Target: nuclear pore complex subunit from Flavobacteriales (possibly one domain of it): MQKLFIQGSKITPEISGDPESGQIQIIGRSIPENATGFYKPLLDWINSYKKEPNSKTQLSFHLDYLNSISQKIIYDILEQMVEVNSKSELIVLWKYDEDDEEILDEGKVFKSRFDLDFQLVEVPDN
Starting nanobody, numbered sequentially: QVQLVESGGGLVQAGGSLRLSCAASGSIFKKVSMGWYRQAPGKQRELVAVITRRGRTFYADSVEGRSTISSDNAKNTVYLQLSSLKPEDTAVYYCNANRRSLGDGGLFGDYWGQGTQVTVSS

Backbone model:
Amino acid sequence: MQKLFIQGSKITPEISGDPESGQIQIIGRSIPENATGFYKPLLDWINSYKKEPNSKTQLSFHLDYLNSISQKIIYDILEQMVEVNSKSELIVLWKYDEDDEEILDEGKVFKSRFDLDFQLVEVPDN
Amino acid sequence: QVQLVESGGGLVQAGGSLRLSCAASGSIFKKVSMGWYRQAPGKQRELVAVITRRGRTFYADSVEGRSTISSDNAKNTVYLQLSSLKPEDTAVYYCNANRRSLGDGGLFGDYWGQGTQVTVSS
Repeated sequence: MQKLFIQGSKITPEISGDPESGQIQIIGRSIPENATGFYKPLLDWINSYKKEPNSKTQLSFHLDYLNSISQKIIYDILEQMVEVNSKSELIVLWKYDEDDEEILDEGKVFKSRFDLDFQLVEVPDN
Repeated sequence: QVQLVESGGGLVQAGGSLRLSCAASGSIFKKVSMGWYRQAPGKQRELVAVITRRGRTFYADSVEGRSTISSDNAKNTVYLQLSSLKPEDTAVYYCNANRRSLGDGGLFGDYWGQGTQVTVSS
């Protein structure tokens, strides 16, 4: 299974997935004008990955803004990752910058909706 | 519950300027990011600008350098200053707030205003 890399932009996150290390990262901001088209490669990749996941998987998010359709897509990602969790170890990291209550609150909502090892991780500024 | 009311639209000559306002009513204006979108006839609604709760701003390429988004928390109001207006800026402009952060019972979605028309004549 191949590695995934999607270069970030001013309005879309950088996305990486490595099936050999089990590391999946989504970093930046998410205000895509075509959210379905932008995220389709990641969703397709996860659909393949979840069939035979790494023994340990870490899914991490570090976003400074996300629009409502991006929130819905992250929910869909987490739903698919429930299958990964049923087959192997999964840790979800929701990273938020110091004092970013909006991103922290969004992480709390996702955490409350899923029976996953979902950790809210403060990243110090500076 | 949040209501968003836009104002400040109108007819303006090309090269002119307008300031749009979005007044938010309800108790949670400080807790959400606010944005401006626009929709021209026959086109999909598109992003114009966003201001986050922390005060970071993002602009669509089509308006970058010609627009400024700002907020006045004391008035629960977000502003969009448009300058160097072009006929292609003609659209209905909508104010937006992310509904999910407001906890109104929906899992995903936004609050939207009714819109304010901006018409740029040549």
Every structure and binding effect below is computed, not measured; the results are plausible, but they remain predictions.

The first round made three edits. Ser33Asp is in CDR1, where the serine lay against target Tyr65 and hydrogen-bonded to target Glu102 through both its side chain and its backbone. Arg100Lys is in CDR3, where the arginine had only faint contact with target Gln71 and Glu106. Gly106Pro, also in CDR3, replaced a glycine with no lasting contact. The new version was superior by the score, so all three edits were carried forward. The binder shifted on the target. Asp33 now hydrogen-bonded to Tyr65, and the Lys100 side chain hydrogen-bonded to the backbone of target Leu66 and formed a salt bridge with Glu106. That new charge pairing probably helped, though the round can't separate it from the other edits.

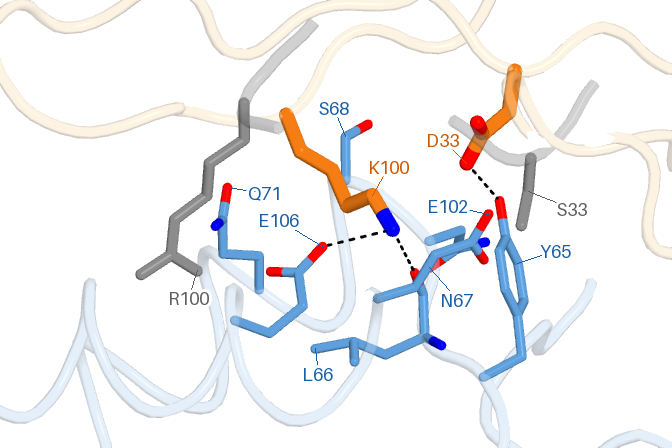
Close-up of Arg100Lys and Ser33Asp, with the old side chains in gray, the new ones in orange and target residues Tyr65, Leu66, Asn67, Ser68, Gln71, Glu102 and Glu106 in blue. Here and below, any dashes link polar atoms that lie close in one sampled model; the description keeps to bonds found in a majority of the models.

Next came Arg56Pro in CDR2, with Gly103Arg and Phe108Tyr in CDR3. In the working design, the Arg56 side chain hydrogen-bonded to the backbone of target Asp64 and made salt bridges with target Asp100 and Glu102. Gly103 used its backbone to hydrogen-bond to target Arg113, and Phe108 lay against target Gln71 and Lys72. Computed binding went down sharply, and the working design stayed as it was. The model could not place this variant with any confidence, so there are no new contacts to read. Proline can't replace arginine's positive charge, which is one likely cost among the three edits.

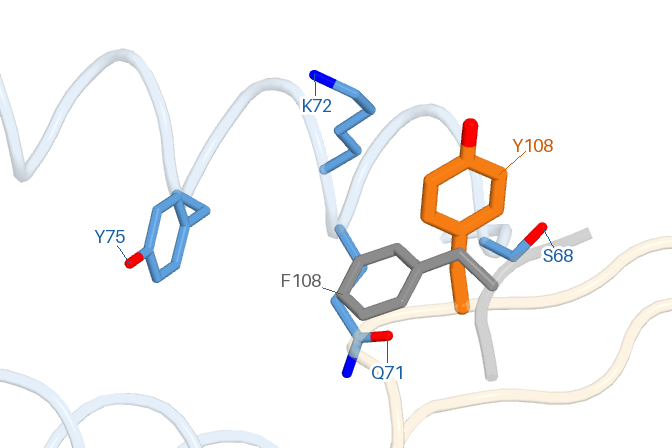
Close-up of Phe108Tyr, with target residues Ser68, Gln71, Lys72 and Tyr75.

The third round paired two CDR3 edits, Asn98Asp and Ser101Met. The Asn98 side chain hydrogen-bonded to both the side chain and the backbone of target Ser68. Ser101 hydrogen-bonded to target Gln71 through its backbone and to Arg113 through its side chain. This pair ranked higher than the working design and replaced it. Asp98 kept every Ser68 contact. Met101 kept the backbone bond and gave up the one to Arg113, but its side chain now rested on Gln71. Methionine's larger nonpolar surface may be what paid off, though Asn98Asp changed in the same round.

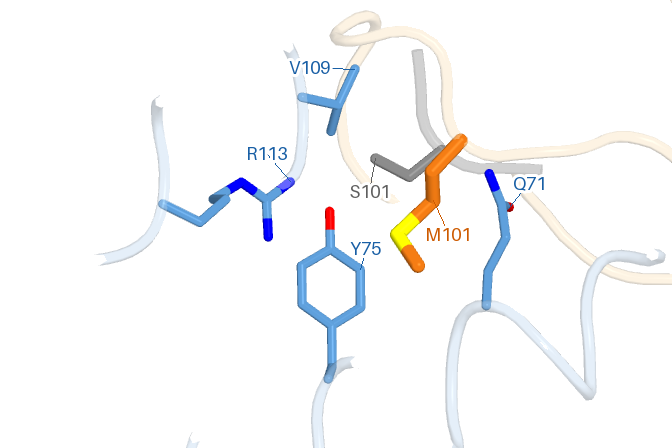
Close-up of Ser101Met, with target residues Gln71, Tyr75, Val109 and Arg113.

Arg54Lys and Arg56Phe in CDR2 were then tried with Leu102Tyr in CDR3. Arg54 formed salt bridges with target Glu101 and Glu102. Arg56 held the Asp64 backbone and paired with Asp100, while Leu102 only brushed target Glu106 and Val109. The combination was predicted to diminish binding, and none of it was kept. Lys54 was left with a slight touch on Glu102, and Phe56 met nothing on the target. Tyr102 did gain a hydrogen bond to Glu102. The likeliest loss is of positive charge facing target acids, since phenylalanine carries none.

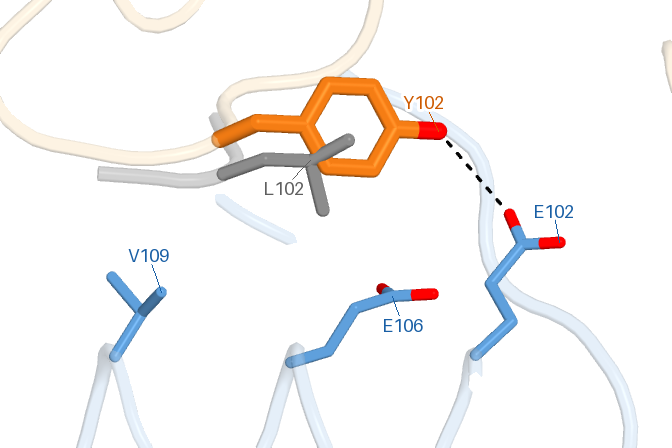
Close-up of Leu102Tyr, with target residues Glu102, Glu106 and Val109.

Round five made Arg56Lys and Phe58Arg in CDR2 and Phe108Leu in CDR3. Arg56 had the same contacts as before, Phe58 lay against target Arg29 and Tyr65, and Phe108 had only a light touch on Ser68. By the score this was far inferior, so the working design stood. Arg58 took over Arg56's old partners, the Asp64 backbone and Asp100. Lys56 reached the backbone of target Asp99 instead, and Leu108 touched nothing. The backbone hydrogen bond from binder Leu47 to target Glu33 was also lost. Swapping an aromatic side chain for a charged one beside Tyr65 probably hurt, but the edits came together.

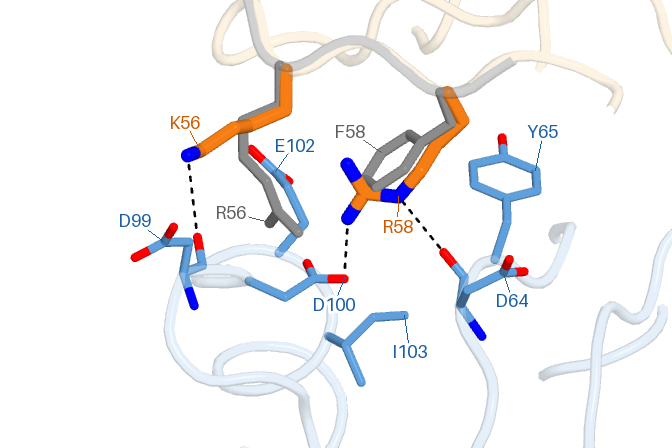
Close-up of Arg56Lys and Phe58Arg, the old binder laid onto the new pose, with target residues Asp64, Tyr65, Asp99, Asp100, Glu102 and Ile103.

Round six repeated Arg56Lys, this time with Phe58Asp and, in CDR3, Lys100Arg. The first two positions had the contacts just described. Lys100 held the Leu66 backbone, lay along target Asn67, Ser68 and Gln71, and made its salt bridge with Glu106. The variant ranked much lower and was dropped. Again the model gave no placement it could trust, so the contacts can't explain the drop. Phe58Asp is a plausible contributor, since it put a charge where an aromatic ring had been.

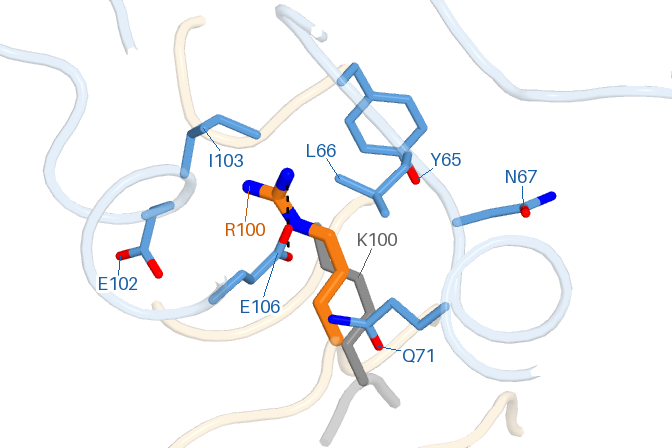
Close-up of Lys100Arg, with target residues Tyr65, Leu66, Asn67, Gln71, Glu102, Ile103 and Glu106.

Thr52Ser in CDR2 was combined with two CDR3 edits, Gly103Glu and Leu107Ile. Thr52 sat against Tyr65, Gly103 just reached target Val109, and Leu107 had no stable partner. Computed binding went up, and the three edits joined the working design. Ser52 gave up Tyr65 and hydrogen-bonded to Glu102 instead. Glu103 made light contact with target Lys108 and Val109, while Ile107 still touched nothing. The new polar contact at Ser52 is a reasonable explanation, but not one the round isolates.

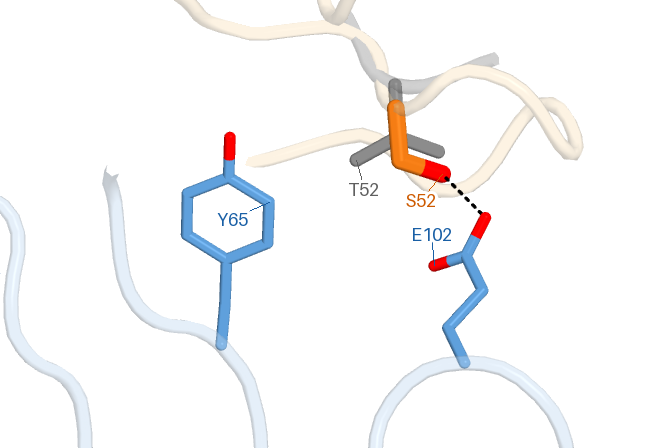
Close-up of Thr52Ser, with target residues Tyr65 and Glu102.

The next two edits, Asp98Tyr and Gly105Lys, were both in CDR3. Asp98 had its pair of side-chain hydrogen bonds to Ser68, and Gly105 grazed Arg113. This version was inferior by the score, and the working design was unchanged. Tyr98 spread over Tyr65, Asn67 and Ser68 and hydrogen-bonded to Tyr65, but both Ser68 bonds were gone. Lys105 still only grazed Arg113, a residue of like charge. The lost Ser68 bonds are the likelier cause, since a bulky tyrosine did not replace them.

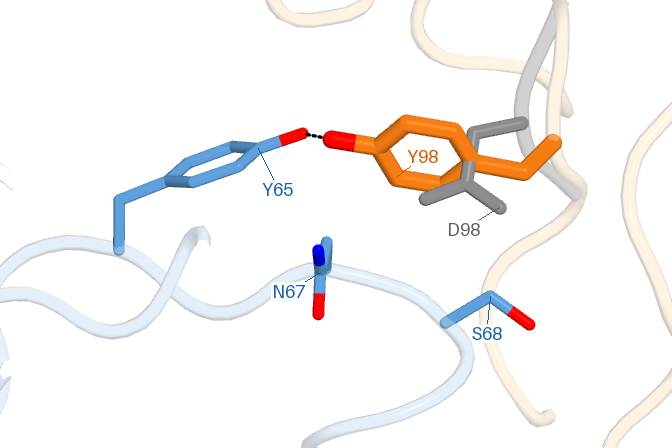
Close-up of Asp98Tyr, with target residues Tyr65, Asn67 and Ser68.

Arg53Tyr and Arg56Lys in CDR2 were tested with Leu102Arg in CDR3. Arg53 had slight contact with Glu102 and Glu106, and Leu102 with Val109 and Arg113. Arg56 held the Asp64 backbone and paired with Asp100 and Glu102. The score barely moved, so the working design was kept. Tyr53 settled against Glu102, and Arg102 did no more than Leu102 had. Lys56 kept the Asp64 bond and the Asp100 salt bridge, though not the one to Glu102. Lysine's positive charge was probably enough for this spot.

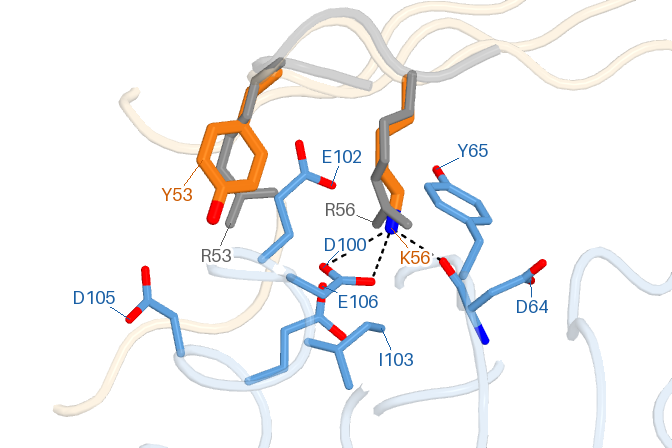
Close-up of Arg56Lys and Arg53Tyr, with target residues Asp64, Tyr65, Asp100, Glu102, Ile103, Asp105 and Glu106.

Round ten joined Ser52Gly and Phe58Leu in CDR2 with Asp98Leu in CDR3. Ser52 had its hydrogen bond to Glu102, Phe58 lay across target Arg29, Ile31 and Tyr65, and Asp98 held Ser68. The trio was predicted to diminish binding severely, and it was set aside. No trustworthy placement came out of the model. Glycine and leucine have no side-chain groups that could make the hydrogen bonds of Ser52 and Asp98, which may account for much of the fall.

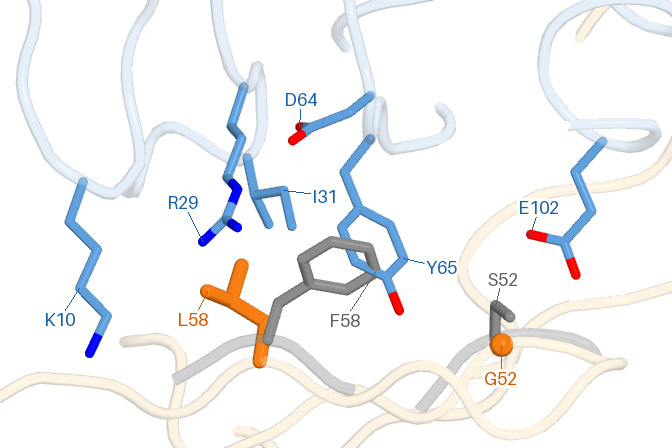
Close-up of Phe58Leu and Ser52Gly, with target residues Lys10, Arg29, Ile31, Asp64, Tyr65 and Glu102.

Arg56Lys returned with only one partner, Met101Leu in CDR3. Arg56 had its usual three acidic neighbors, while Met101 bonded to Gln71 through its backbone and rested on Gln71 and target Phe110. The pair ranked level with the working design, which stayed in place. Lys56 reproduced all of Arg56's listed contacts. Leu101 kept the backbone bond, with its side chain now against Arg113. Both swaps preserve the basic character of the side chain, positive in one case and nonpolar in the other, which fits the flat result.

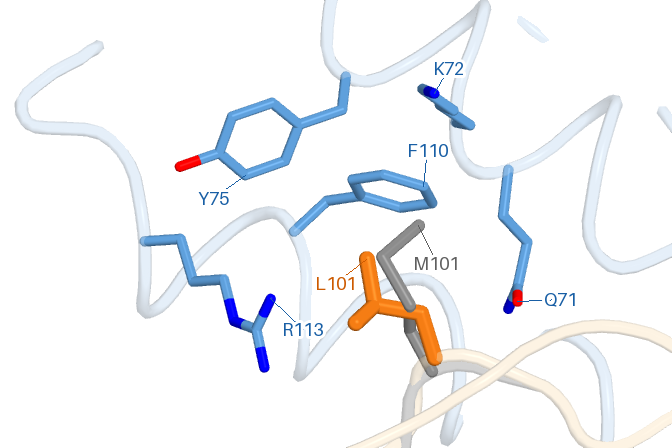
Close-up of Met101Leu, with target residues Gln71, Lys72, Tyr75, Phe110 and Arg113.

Ser52Lys in CDR2 then went in with Arg99Ala and Phe108Trp in CDR3. Ser52 bonded to Glu102, Arg99 skimmed Ser68, and Phe108 rested on Lys72. Computed binding went down, and the edits were not adopted. That is surprising at first, because Trp108 gained hydrogen bonds to Ser68, Gln71 and Lys72, and Lys52 formed a salt bridge with Glu102. Arg56, however, lost its own salt bridge with Glu102 and ended up near Arg29. Crowding of positive charges around Glu102 may have offset the gains.

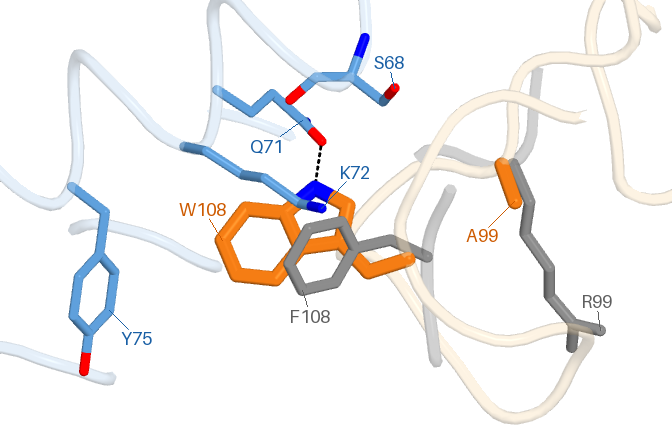
Close-up of Phe108Trp and Arg99Ala, with target residues Ser68, Gln71, Lys72 and Tyr75.

Arg54His and Tyr59Gln in CDR2 were tried with Asp98Leu in CDR3. Arg54 made salt bridges with Glu101 and target Asp105 and a backbone hydrogen bond to Glu102. Tyr59 only skimmed target Lys10, and Asp98 held Ser68. The result ranked far lower, leaving the working design as it was. His54 kept only a resting contact with Glu102, Gln59 touched nothing, and Leu98 moved against Asn67. Salt bridges and Ser68 hydrogen bonds vanished together, so the blame is probably shared.

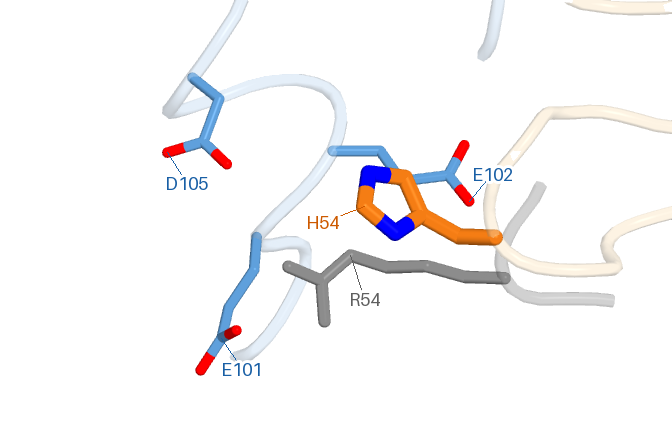
Close-up of Arg54His, with target residues Glu101, Glu102 and Asp105.

Ser52Pro in CDR2 came with Asp98Ile and Phe108Tyr in CDR3. The old residues touched Glu102, Ser68 and Lys72 respectively. By the score the variant was greatly inferior, and it was discarded. Pro52 leaned on Tyr65, Ile98 on Asn67, and Tyr108 had no lasting contact. Arg56 also lost its hold on Asp64 and Asp100. Nonpolar side chains at 52 and 98 could not replace the lost hydrogen bonds, which is the simplest reading.

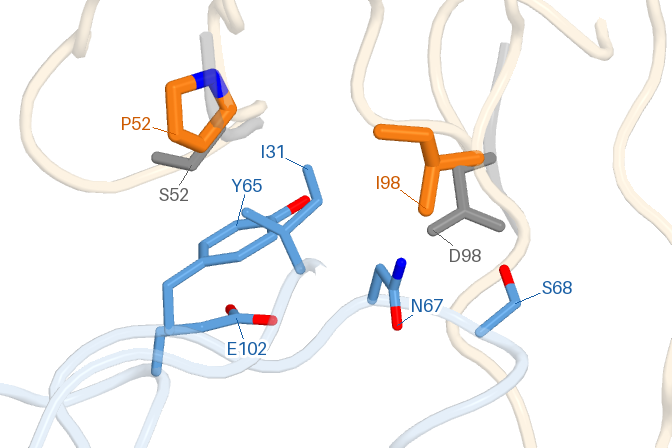
Close-up of Asp98Ile and Ser52Pro, with target residues Ile31, Tyr65, Asn67, Ser68 and Glu102.

Asp33Glu in CDR1 was paired with Asp98Lys in CDR3. Asp33 hydrogen-bonded to Tyr65, and Asp98 to Ser68. The pair was predicted to diminish binding by a wide margin, so neither edit was kept. The binder shifted again. Glu33 kept the Tyr65 bond but sat close to Glu102 and Glu106, which share its negative charge. Lys98 took the Leu66 backbone bond that Lys100 had held and paired with Glu106. Repulsion at Glu33 and competition between the two lysines are both plausible.

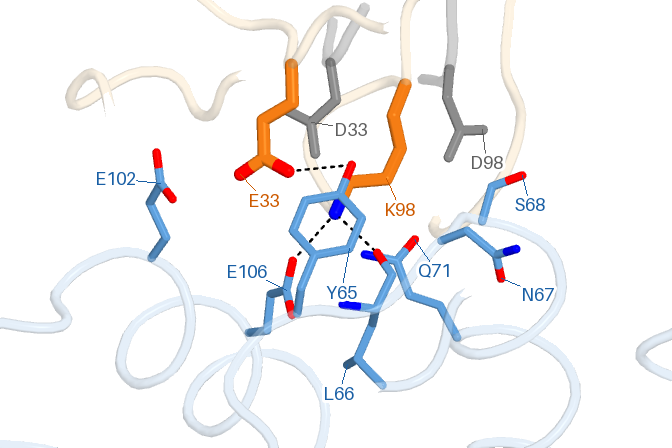
Close-up of Asp98Lys and Asp33Glu, with target residues Tyr65, Leu66, Asn67, Ser68, Gln71, Glu102 and Glu106.

Arg53Asn in CDR2 joined Lys100Gln and Gly109Tyr in CDR3. Arg53 had slight contact with Glu102 and Glu106, Lys100 had its Leu66 bond and Glu106 salt bridge, and Gly109 brushed Ser68. Computed binding fell steeply, and the working design held. Gln100 kept one hydrogen bond, to Gln71, while Asn53 and Tyr109 made only light contact. Glutamine is uncharged and can't form the salt bridge with Glu106, probably a large part of the loss.

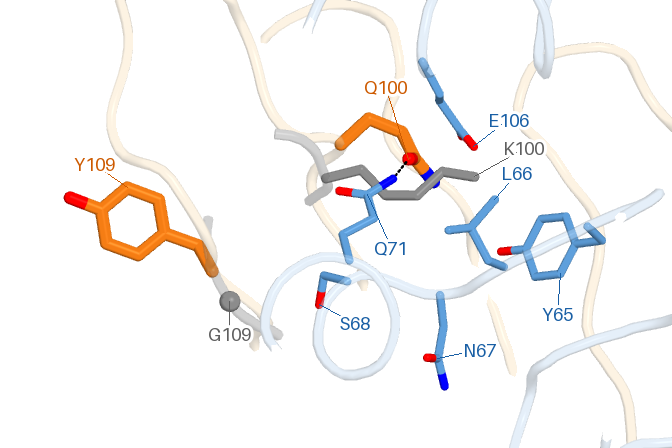
Close-up of Lys100Gln and Gly109Tyr, with target residues Tyr65, Leu66, Asn67, Ser68, Gln71 and Glu106.

The last round made two CDR2 edits, Val50Asp and Arg54Lys. Val50 rested on Ile31 and Tyr65, and Arg54 had its salt bridges with Glu101 and Asp105. The variant ranked far below the working design and was rejected. Asp50 only grazed Tyr65, and nearby Leu47 lost its contact with Ile31. Lys54 kept the backbone bond to Glu102 but neither salt bridge. A charged side chain suits a nonpolar spot badly, so Val50Asp is a likely culprit, though Arg54Lys can't be cleared.

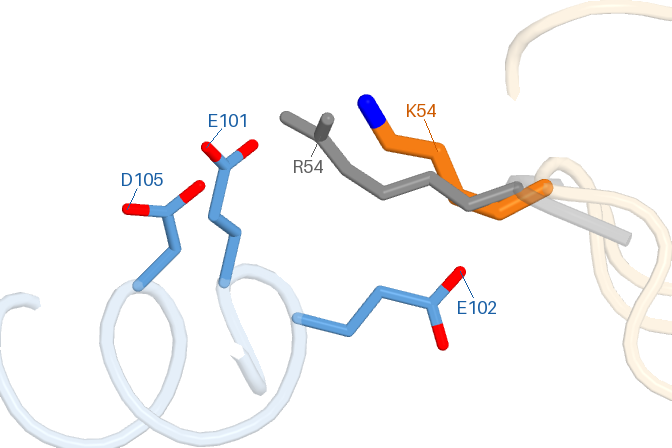
Close-up of Arg54Lys, with target residues Glu101, Glu102 and Asp105.

The best design overall was therefore the one from round seven, carrying Ser33Asp, Thr52Ser, Asn98Asp, Arg100Lys, Ser101Met, Gly103Glu, Gly106Pro and Leu107Ile. It ranked far higher than the starting nanobody.

Final design: QVQLVESGGGLVQAGGSLRLSCAASGSIFKKVDMGWYRQAPGKQRELVAVISRRGRTFYADSVEGRSTISSDNAKNTVYLQLSSLKPEDTAVYYCNADRKMLEDGPIFGDYWGQGTQVTVSS

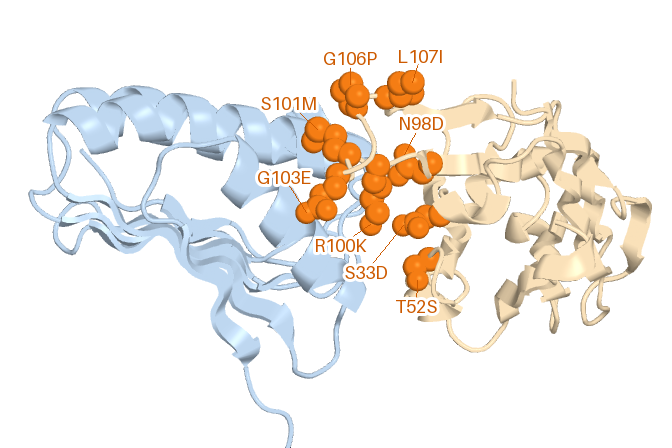
The whole final complex, target in pale blue and binder in pale orange, with the side chains that differ from the start shown as orange spheres.

As for what this target wants, the predictions favor positive charge against its acidic stretch, Asp100 to Glu106. Arginine at binder position 54 is the safest choice, since every round with lysine or histidine there ranked lower, always alongside other edits. Position 56 is more forgiving: lysine held level in two rounds, while proline and phenylalanine appeared only in losing ones. Lysine at 100 suits Glu106 and the Leu66 backbone, and the rounds with arginine or glutamine there did much worse.

Position 98 wants a small polar side chain that can hydrogen-bond to Ser68. Asparagine and aspartate both did so, whereas tyrosine, leucine, isoleucine and lysine all lost those bonds and ranked lower. Serine at 52 looks best for Glu102, with glycine, proline and lysine all in losing rounds. Aspartate at 33 is favored over the longer glutamate, which sat too near the target's acids.

Nonpolar surface belongs at 50 and 58, facing Ile31 and Tyr65. Keep valine at 50 and phenylalanine at 58, and avoid charge at either. At 101, methionine and leucine look interchangeable. Phenylalanine at 108 is worth keeping, as tyrosine, leucine and tryptophan all came in rounds that ranked lower, even when tryptophan added contacts. Most of these edits were tested in company, so treat each position's lesson as a strong hint and test single changes before relying on it.